The target is a two-component system response regulator from Deinococcus.

Target sequence: MSTRSLPVLLAEDNEGYSYLTRRLLERINPAFDVQVARDGQEALSAVREHPPRLMLLDLVMPSLSGLELLRHLKSDPSTSAMPIIVLTGHDDDHNVRGAYQQYANAVLIKPDTPERLQAALSALNAFWFHHVLFAPDRPPSSELS

Starting binder sequence: PSPKERRELLEVYREIVREYPEEIKFLNPERLMELVRVLYRFKKNGIFPTRQNVIDFIKRLAQ

Folding the sequences together gives this model.
């Protein structure tokens, strides 16, 4: 059993989507220790109690005031350095602009299939954590297309 | 890579040179290609990092 963990916080109030996302993250990188927060208060408590190395924040939820949470976390020096990746919808220009204005580290347009979600999460893992275990792999072989 | 993929990688490369000219001066060719591949993968997967986060990544690649 590994003695090392990479704490990741997923702020997401949809139980099905949070379950899928957590499982995919843990498959992609078994060192991830994924916690789920279902509202802003849970997210703030989780950040204070167990500071994550990265946070995924879903803005496509009525029960989570995600832009306010993002603003709070990025304005506080104790949490502003934490990478926050905002999940938003395809036609959600307001939330995309709001996320950039509040200093999100990246925006992920929320994928519509588990396969696309897995690909996106794998890319995020490579970008933010590629030096944890080993360098990123070479690109796929030349038989691609 | 396919001809289409090669064109798309070149577009990402040109964008990197245009947007981060001073930052990439510290990268050897292998690290620059790594940056191109990572940002291409982001674009394909609907991930849009901020400029500062790309700059921070470039700095990590240069170390």
């Amino acid at each position: 059993m590994s003695t090392r963990s990479l704490p990741v916080l997923l702020a997401e109030d949809n139980e099905g989507y949070s379950y899928l996302t957590r499982r995919l993250l843990e498959r992609i990188n078994p060192a991830f220790d994924v916690q789920v927060a279902r509202d802003g208060q849970e997210a703030l408590s989780a950040v204070r109690e167990h500071p994550p190395r990265l946070m995924l924040l879903d803005l496509v939820m009525p029960s989570l005031s995600g832009l306010e949470l993002l603003r709070h976390l990025k304005s506080d020096p104790s949490t502003s350095a934490m990478p926050i990746i905002v999940l938003t919808g395809h036609d959600d220009d307001h939330n995309v602009r709001g996320a950039y204005q509040q200093y999100a580290n990246a925006v992920l347009i929320k994928p519509d299939t588990p396969e696309r979600l897995q690909a996106a999460l794998s890319a995020l893992n490579a970008f933010w954590f590629h030096h944890v275990l080993f360098a990123p792999d070479r690109p796929p072989s030349s038989e691609l297309s | 890579p396919s001809p289409k993929e090669r064109r798309e990688l070149l577009e990402v490369y040109r964008e990197i040179v245009r947007e981060y000219p001073e930052e990439i001066k510290f990268l050897n060719p292998e690290r620059l290609m790594e940056l191109v591949r990572v940002l291409y993968r982001f674009k394909k997967n609907g991930i849009f990092p901020t400029r500062q986060n790309v700059i921070d990544f470039i700095k990590r690649l240069a170390q």

Every structure and binding change described here is a computational prediction, and none is measured.

## Step 1: Glu34 and Pro49

The first edits put glutamine in place of the binder's Glu34 and phenylalanine in place of Pro49, and the predicted hold on the target is looser. Originally Glu34 grazes target His130, and Pro49 grazes target Asn105 and Ala106. The variant cannot be placed reliably, so its contacts offer no explanation. The starting binder remains the parent sequence, the best design so far and the base for further edits.

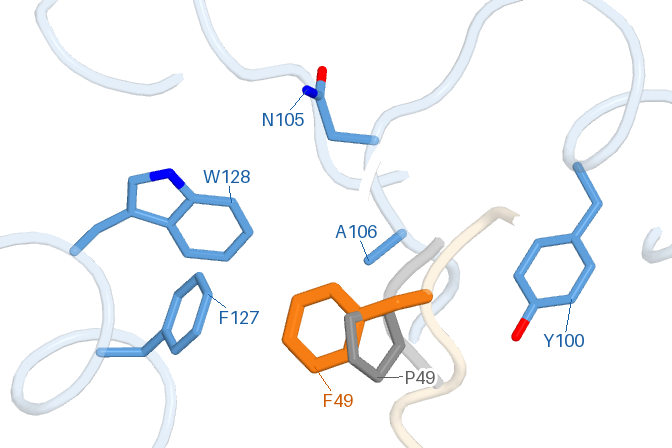
Phenylalanine (orange) in place of binder Pro49 (gray), with target Tyr100, Asn105, Ala106, Phe127 and Trp128 in blue. Throughout, dashed lines are the polar contacts of just the one model drawn; a bond that most other predictions lack is treated as absent in the text.

## Step 2: Glu5

The form with tyrosine in place of Glu5 is predicted to grip about as tightly as the parent sequence. Neither side chain, on the binder's first helix, keeps steady contact with the target, which probably explains the indifference. Glu5 stays.

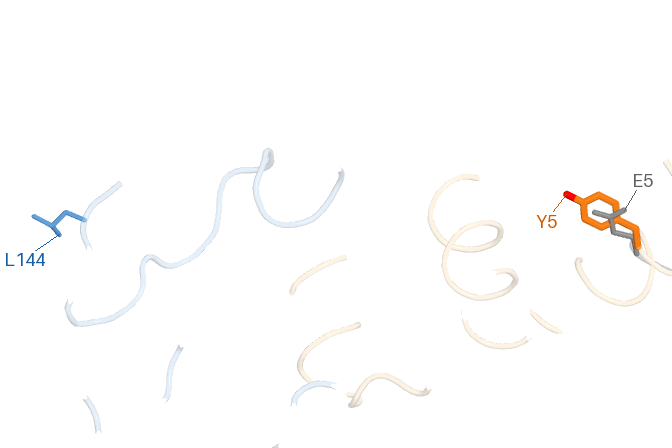
Tyrosine in place of binder Glu5, with target Leu144.

## Step 3: Phe57

Should leucine go in place of Phe57, recognition of the target is expected to deteriorate. From the binder's fourth helix, phenylalanine rests against target Phe127 and His130, whereas leucine reaches only Phe127. The broad aromatic ring seems better suited to spanning these target rings, and it is retained.

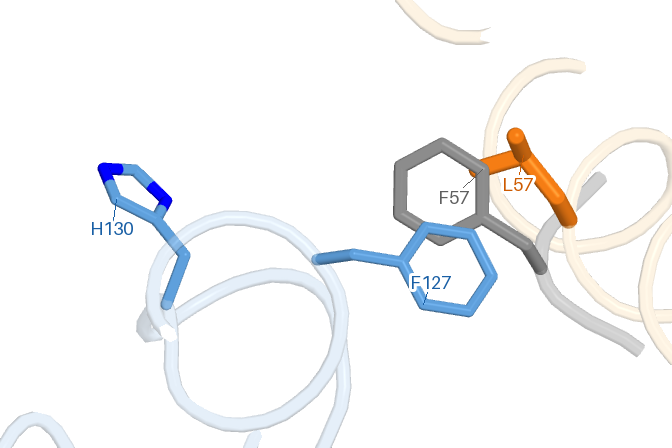
Leucine in place of binder Phe57, with target Phe127 and His130.

## Step 4: Arg41

With isoleucine in place of Arg41, the modelled binder appears roughly to match the parent sequence. Arginine, on the third helix, lies against target Ser122 and Ala123, while isoleucine keeps only Ala123. This suggests that the charge and the Ser122 contact are dispensable, but the edit brings no gain and is set aside.

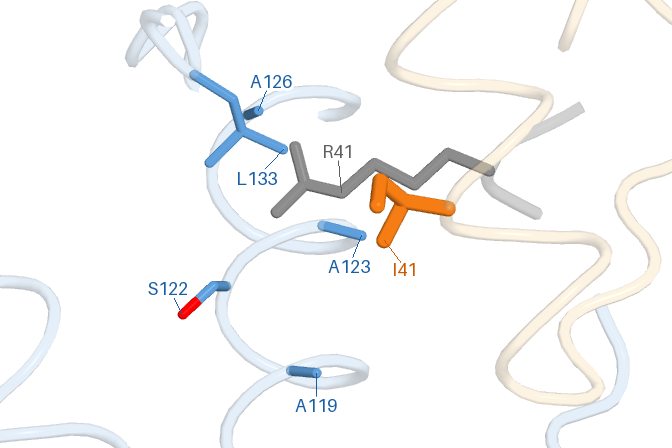
Isoleucine in place of binder Arg41, with target residues including Ser122 and Ala123.

## Step 5: Phe42 and Pro49

Putting methionine in place of Phe42 and lysine in place of Pro49 should weaken predicted binding. Phe42 projects from the third helix into a hydrophobic patch formed by target Ala123, Leu124, Phe127 and Trp128. Flexible methionine may fill it less well, or lysine's charge may be unwelcome on the binder's strand. The edits come together and yield no dependable structure, so both ideas are guesses. Neither edit is kept.

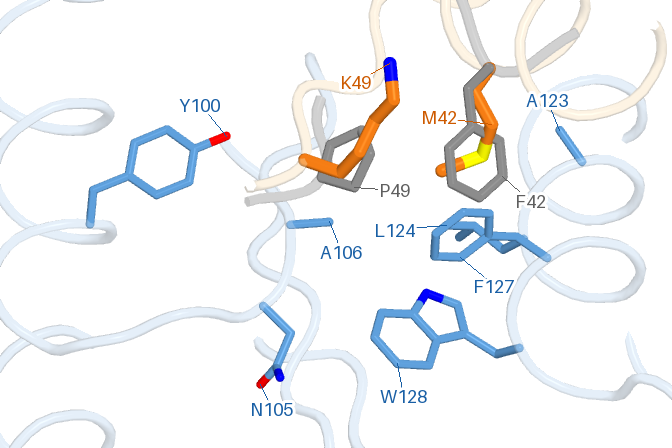
Methionine and lysine in place of binder Phe42 and Pro49, with target residues including Asn105, Leu124, Phe127 and Trp128.

## Step 6: Ile47, Phe48 and Arg60

This step puts phenylalanine in place of Ile47, tyrosine in place of Phe48 and leucine in place of Arg60, and the computed hold is far looser. In the parent sequence, Ile47 nestles against target Ala120 and Leu124. Its strand neighbour Phe48 makes backbone hydrogen bonds to target Tyr100 and Val107 and leans on Ile109, while binder Arg60 only brushes target Phe127. Larger side chains might disrupt the strand pairing, but the variant's placement is too uncertain to tell. All are dropped.

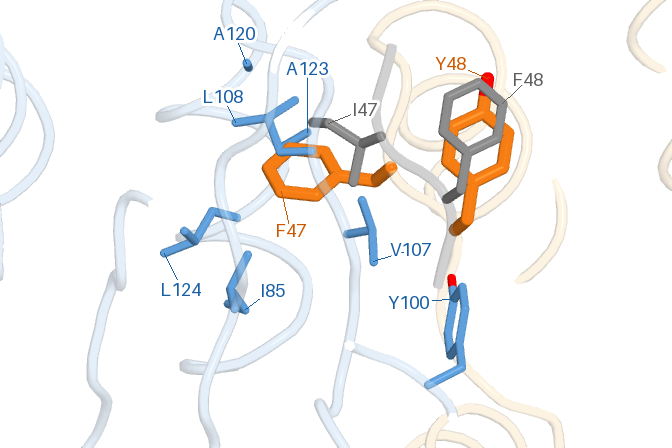
Phenylalanine and tyrosine in place of binder Ile47 and Phe48, with target residues including Tyr100, Val107, Ala120 and Leu124.

## Step 7: Phe42

The form with tryptophan in place of Phe42 is predicted to grip less tightly. No trustworthy arrangement emerges, but this edit stands alone, so being aromatic is evidently not enough here. The target patch around Leu124 and Phe127 may lack room for the larger ring system. Phe42 stays.

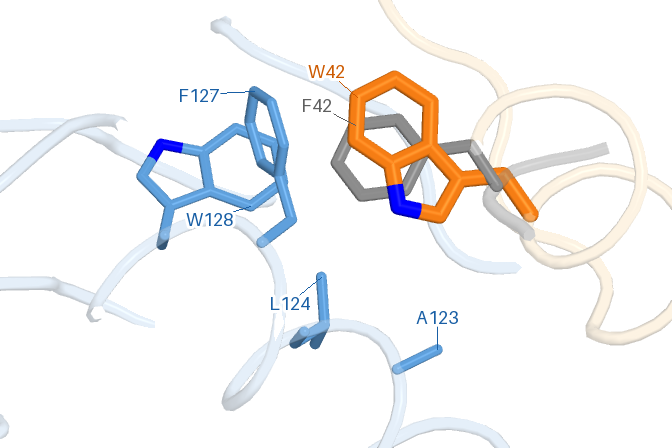
Tryptophan in place of binder Phe42, with target Ala123, Leu124, Phe127 and Trp128.

## Step 8: Arg41

Should leucine go in place of Arg41, recognition is expected to improve. The binder shifts on the target, and position 41 trades target Ser122 and Ala123 for hydrophobic Leu133. Similarly greasy isoleucine gives no gain, so side-chain shape or the shift itself may matter more than hydrophobicity alone. Leu41 enters the parent sequence.

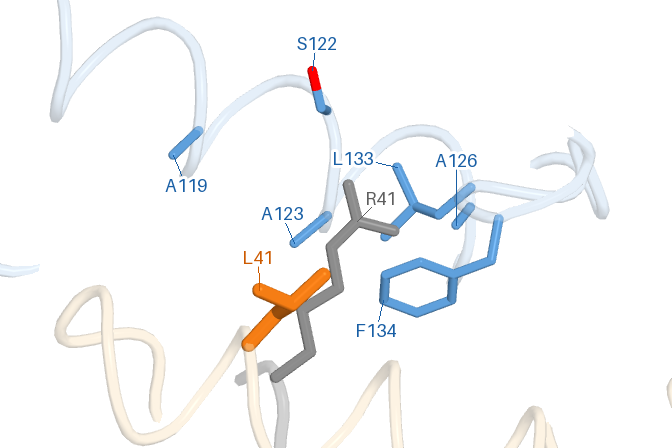
Leucine in place of binder Arg41, with target residues including Ser122, Ala123 and Leu133.

## Step 9: Arg37 and Leu39

With tyrosine in place of Arg37 and isoleucine in place of Leu39, the modelled binder appears about level with the parent sequence. On the third helix, tyrosine keeps arginine's contact with target Phe134 and adds Pro139, while isoleucine loses most of leucine's contact with target Phe127. Gain and loss may cancel, or both may be minor. Neither edit is carried forward.

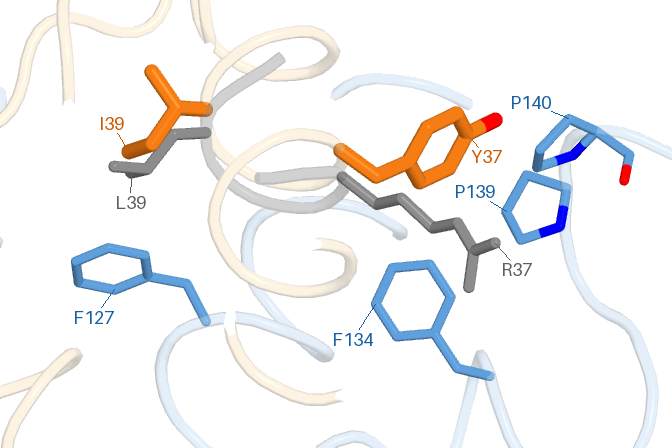
Tyrosine and isoleucine in place of binder Arg37 and Leu39, with target Phe127, Phe134, Pro139 and Pro140.

## Step 10: Arg37, Val54 and Leu61

Introducing glutamine in place of Arg37, asparagine in place of Val54 and methionine in place of Leu61 should make predicted binding far weaker. Position 37 loses target Phe134, position 54 still skims target Phe127, and position 61 has no steady contact either way. Binder Pro49 settles against target Ala106 and Phe127, to no overall benefit. The lost contact may matter, or polar asparagine may unsettle the fourth helix. The parent sequence stands.

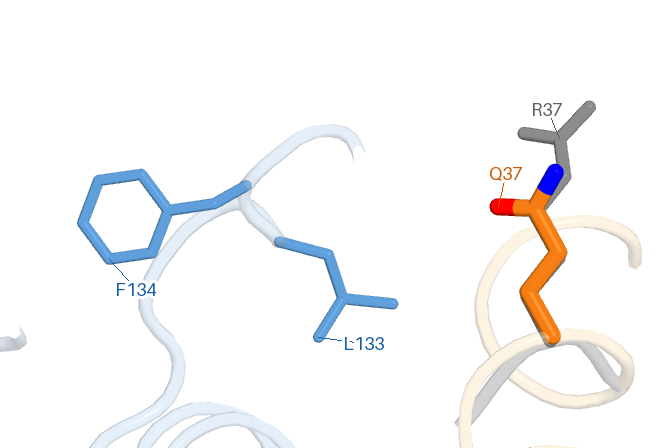
Glutamine in place of binder Arg37, with target Leu133 and Phe134.

## Step 11: Leu41, Phe42 and Pro49

The edits are alanine in place of Leu41, histidine in place of Phe42 and lysine in place of Pro49, and the predicted hold is far looser. Without a reliable complex, causes can only be inferred. Alanine is probably too short to reach target Leu133, and histidine brings polar atoms to the hydrophobic patch that Phe42 fills. All three edits are discarded.

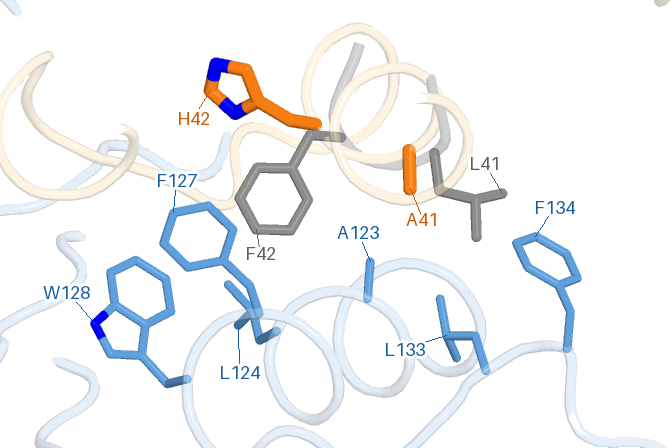
Alanine and histidine in place of binder Leu41 and Phe42, overlaid on the parent sequence's pose, with target residues including Leu124, Phe127 and Leu133.

## Step 12: Glu34 and Leu41

The form with aspartate in place of Glu34 and glutamine in place of Leu41 is predicted to grip more tightly. The shorter aspartate gives up faint contacts with target His131 and Val132, and position 41 moves from target Leu133 to Phe134. An amide can lie favorably against an aromatic ring, so position 41 apparently need not be hydrophobic. Neither edit can be credited alone, and both join the parent sequence.

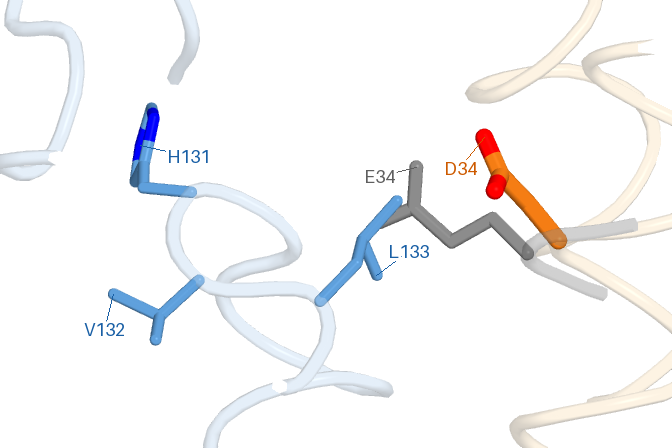
Aspartate in place of binder Glu34, with target His131, Val132 and Leu133.

## Step 13: Asp34, Leu39 and Asn45

Should proline go in place of Asp34, arginine in place of Leu39 and histidine in place of Asn45, recognition is expected to deteriorate sharply. Proline gains target Phe134, arginine loses a light touch on target Phe127, and histidine keeps target Ala119 and Ala120. Elsewhere, binder Phe48 comes away from target Ile109. Proline or the new charge may distort the third helix and disturb the adjoining strand. None is kept.

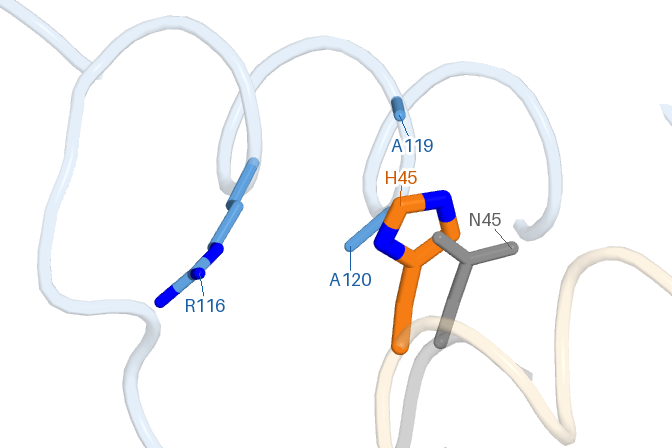
Histidine in place of binder Asn45, with target Arg116, Ala119 and Ala120.

## Step 14: Val38, Gly46 and Thr50

With glutamine in place of Val38, leucine in place of Gly46 and alanine in place of Thr50, the modelled binder appears to outbind the parent sequence. Gln38, on the third helix, stays against target Phe127 and adds a hydrogen bond to the backbone of target Ala123. In the loop before the strand, Leu46 preserves the backbone hydrogen bond with target Ile109 and adds hydrophobic contact that glycine cannot offer. Ala50 keeps threonine's contacts with target Tyr100 and Asn105. The new contacts plausibly explain the gain, though no edit is isolated. All three are carried forward.

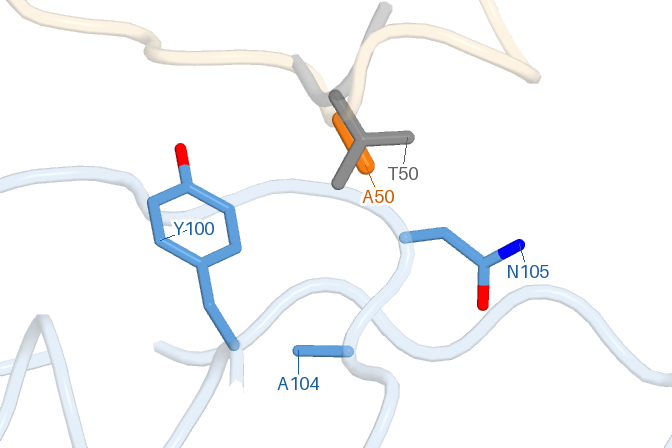
Alanine in place of binder Thr50, with target Tyr100, Ala104 and Asn105.

## Step 15: Asn45 and Leu46

Putting methionine in place of Asn45 and proline in place of Leu46 should weaken predicted binding. Contacts with target Ala119, Ala120 and Ile109 persist, and Met45 even adds a backbone hydrogen bond to target Arg116, so the contacts do not explain the loss. The binder does shift, perhaps because proline constrains the loop. Both edits are dropped.

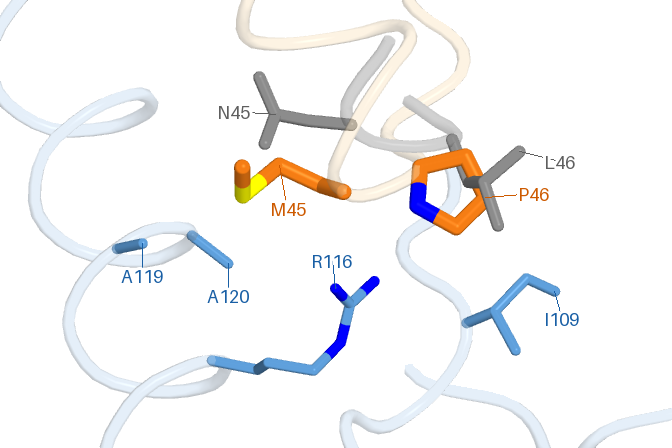
Methionine and proline in place of binder Asn45 and Leu46, with target Ile109, Arg116, Ala119 and Ala120.

## Step 16: Gln38, Asn45 and Arg60

This step puts isoleucine in place of Gln38, threonine in place of Asn45 and asparagine in place of Arg60, and the computed hold is looser. Isoleucine touches target Ala126 and Phe127 but cannot supply the hydrogen bond to Ala123, while threonine keeps asparagine's contacts. By now binder Arg60 hydrogen-bonds to target His130 and the Phe127 backbone, whereas the shorter asparagine merely grazes target His131. The lost hydrogen bonds are a likely cause, and the parent sequence stands.

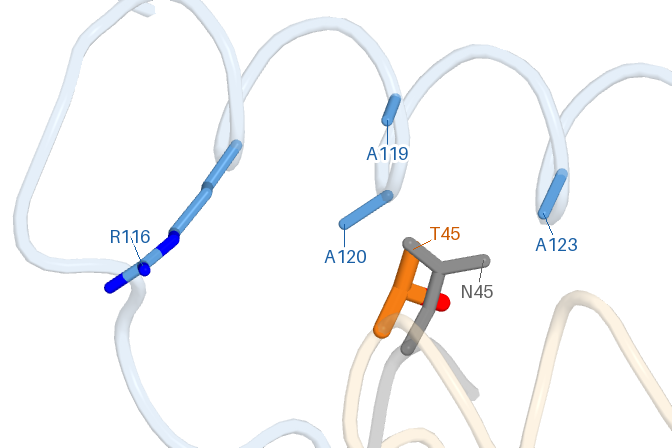
Threonine in place of binder Asn45, with target Arg116, Ala119, Ala120 and Ala123.

## Step 17: Ala50

The form with proline in place of Ala50 is predicted to grip less tightly. Proline still sits against target Tyr100 and Asn105, but it has no backbone NH to donate, and the hydrogen bond with Asn105 disappears. Binder Asn53 also loses its bond to that residue's backbone and its contacts with target Phe127 and Trp128, suggesting that the disturbance spreads beyond the loop. Ala50 stays.

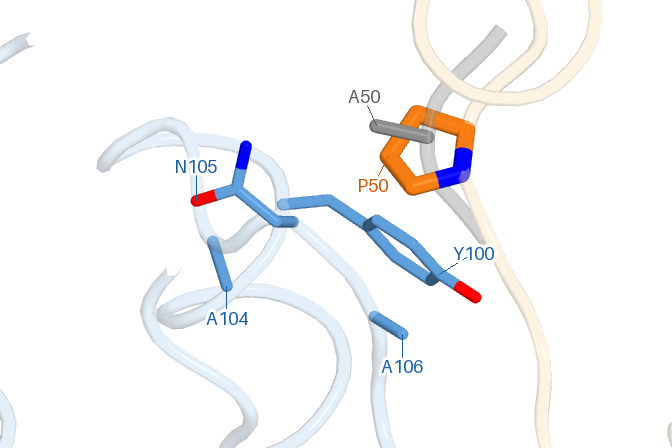
Proline in place of binder Ala50, with target Tyr100, Ala104, Asn105 and Ala106.

## What the predictions favor

The best design is the parent sequence from step 14, predicted to bind far better than the start. It carries Asp34, Gln38, Gln41, Leu46 and Ala50.

Final binder sequence: PSPKERRELLEVYREIVREYPEEIKFLNPERLMDLVRQLYQFKKNLIFPARQNVIDFIKRLAQ

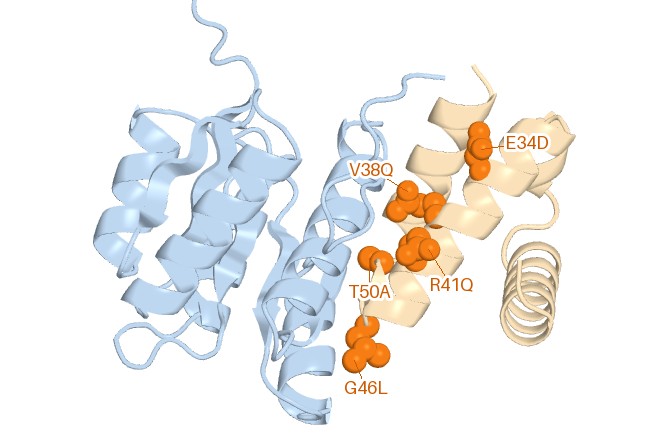
The final complex, with the target pale blue, the binder pale orange and side chains that differ from the start as orange spheres.

The predictions favor a binder that pairs its backbone with the target's strand and covers the neighbouring hydrophobic helix face. Binder positions 46, 48 and 50 make backbone hydrogen bonds with target Ile109, Val107 and Asn105, respectively, and leucine, phenylalanine and alanine suit them. Binder Phe42 and Ile47 supply hydrophobic bulk around target Leu124, and binder Phe57 spans target Phe127 and His130. Phenylalanine is preferred to tryptophan at 42 and to leucine at 57.

Around this core, the predictions favor polar side chains that reach a partner: binder Gln38 to target Ala123, binder Asn53 to target Asn105, and binder Arg60 to target Phe127 and His130. Binder Asn45 covers target Ala119 and Ala120, and position 41 accepts leucine or glutamine, facing target Leu133 or Phe134.

The clearest things to avoid are replacing binder Phe42 and putting proline at 50. Replacing binder Asn45 or Pro49, enlarging 47 and 48, shortening 60 and putting proline at 46 are also disfavored, although each appears only alongside other edits.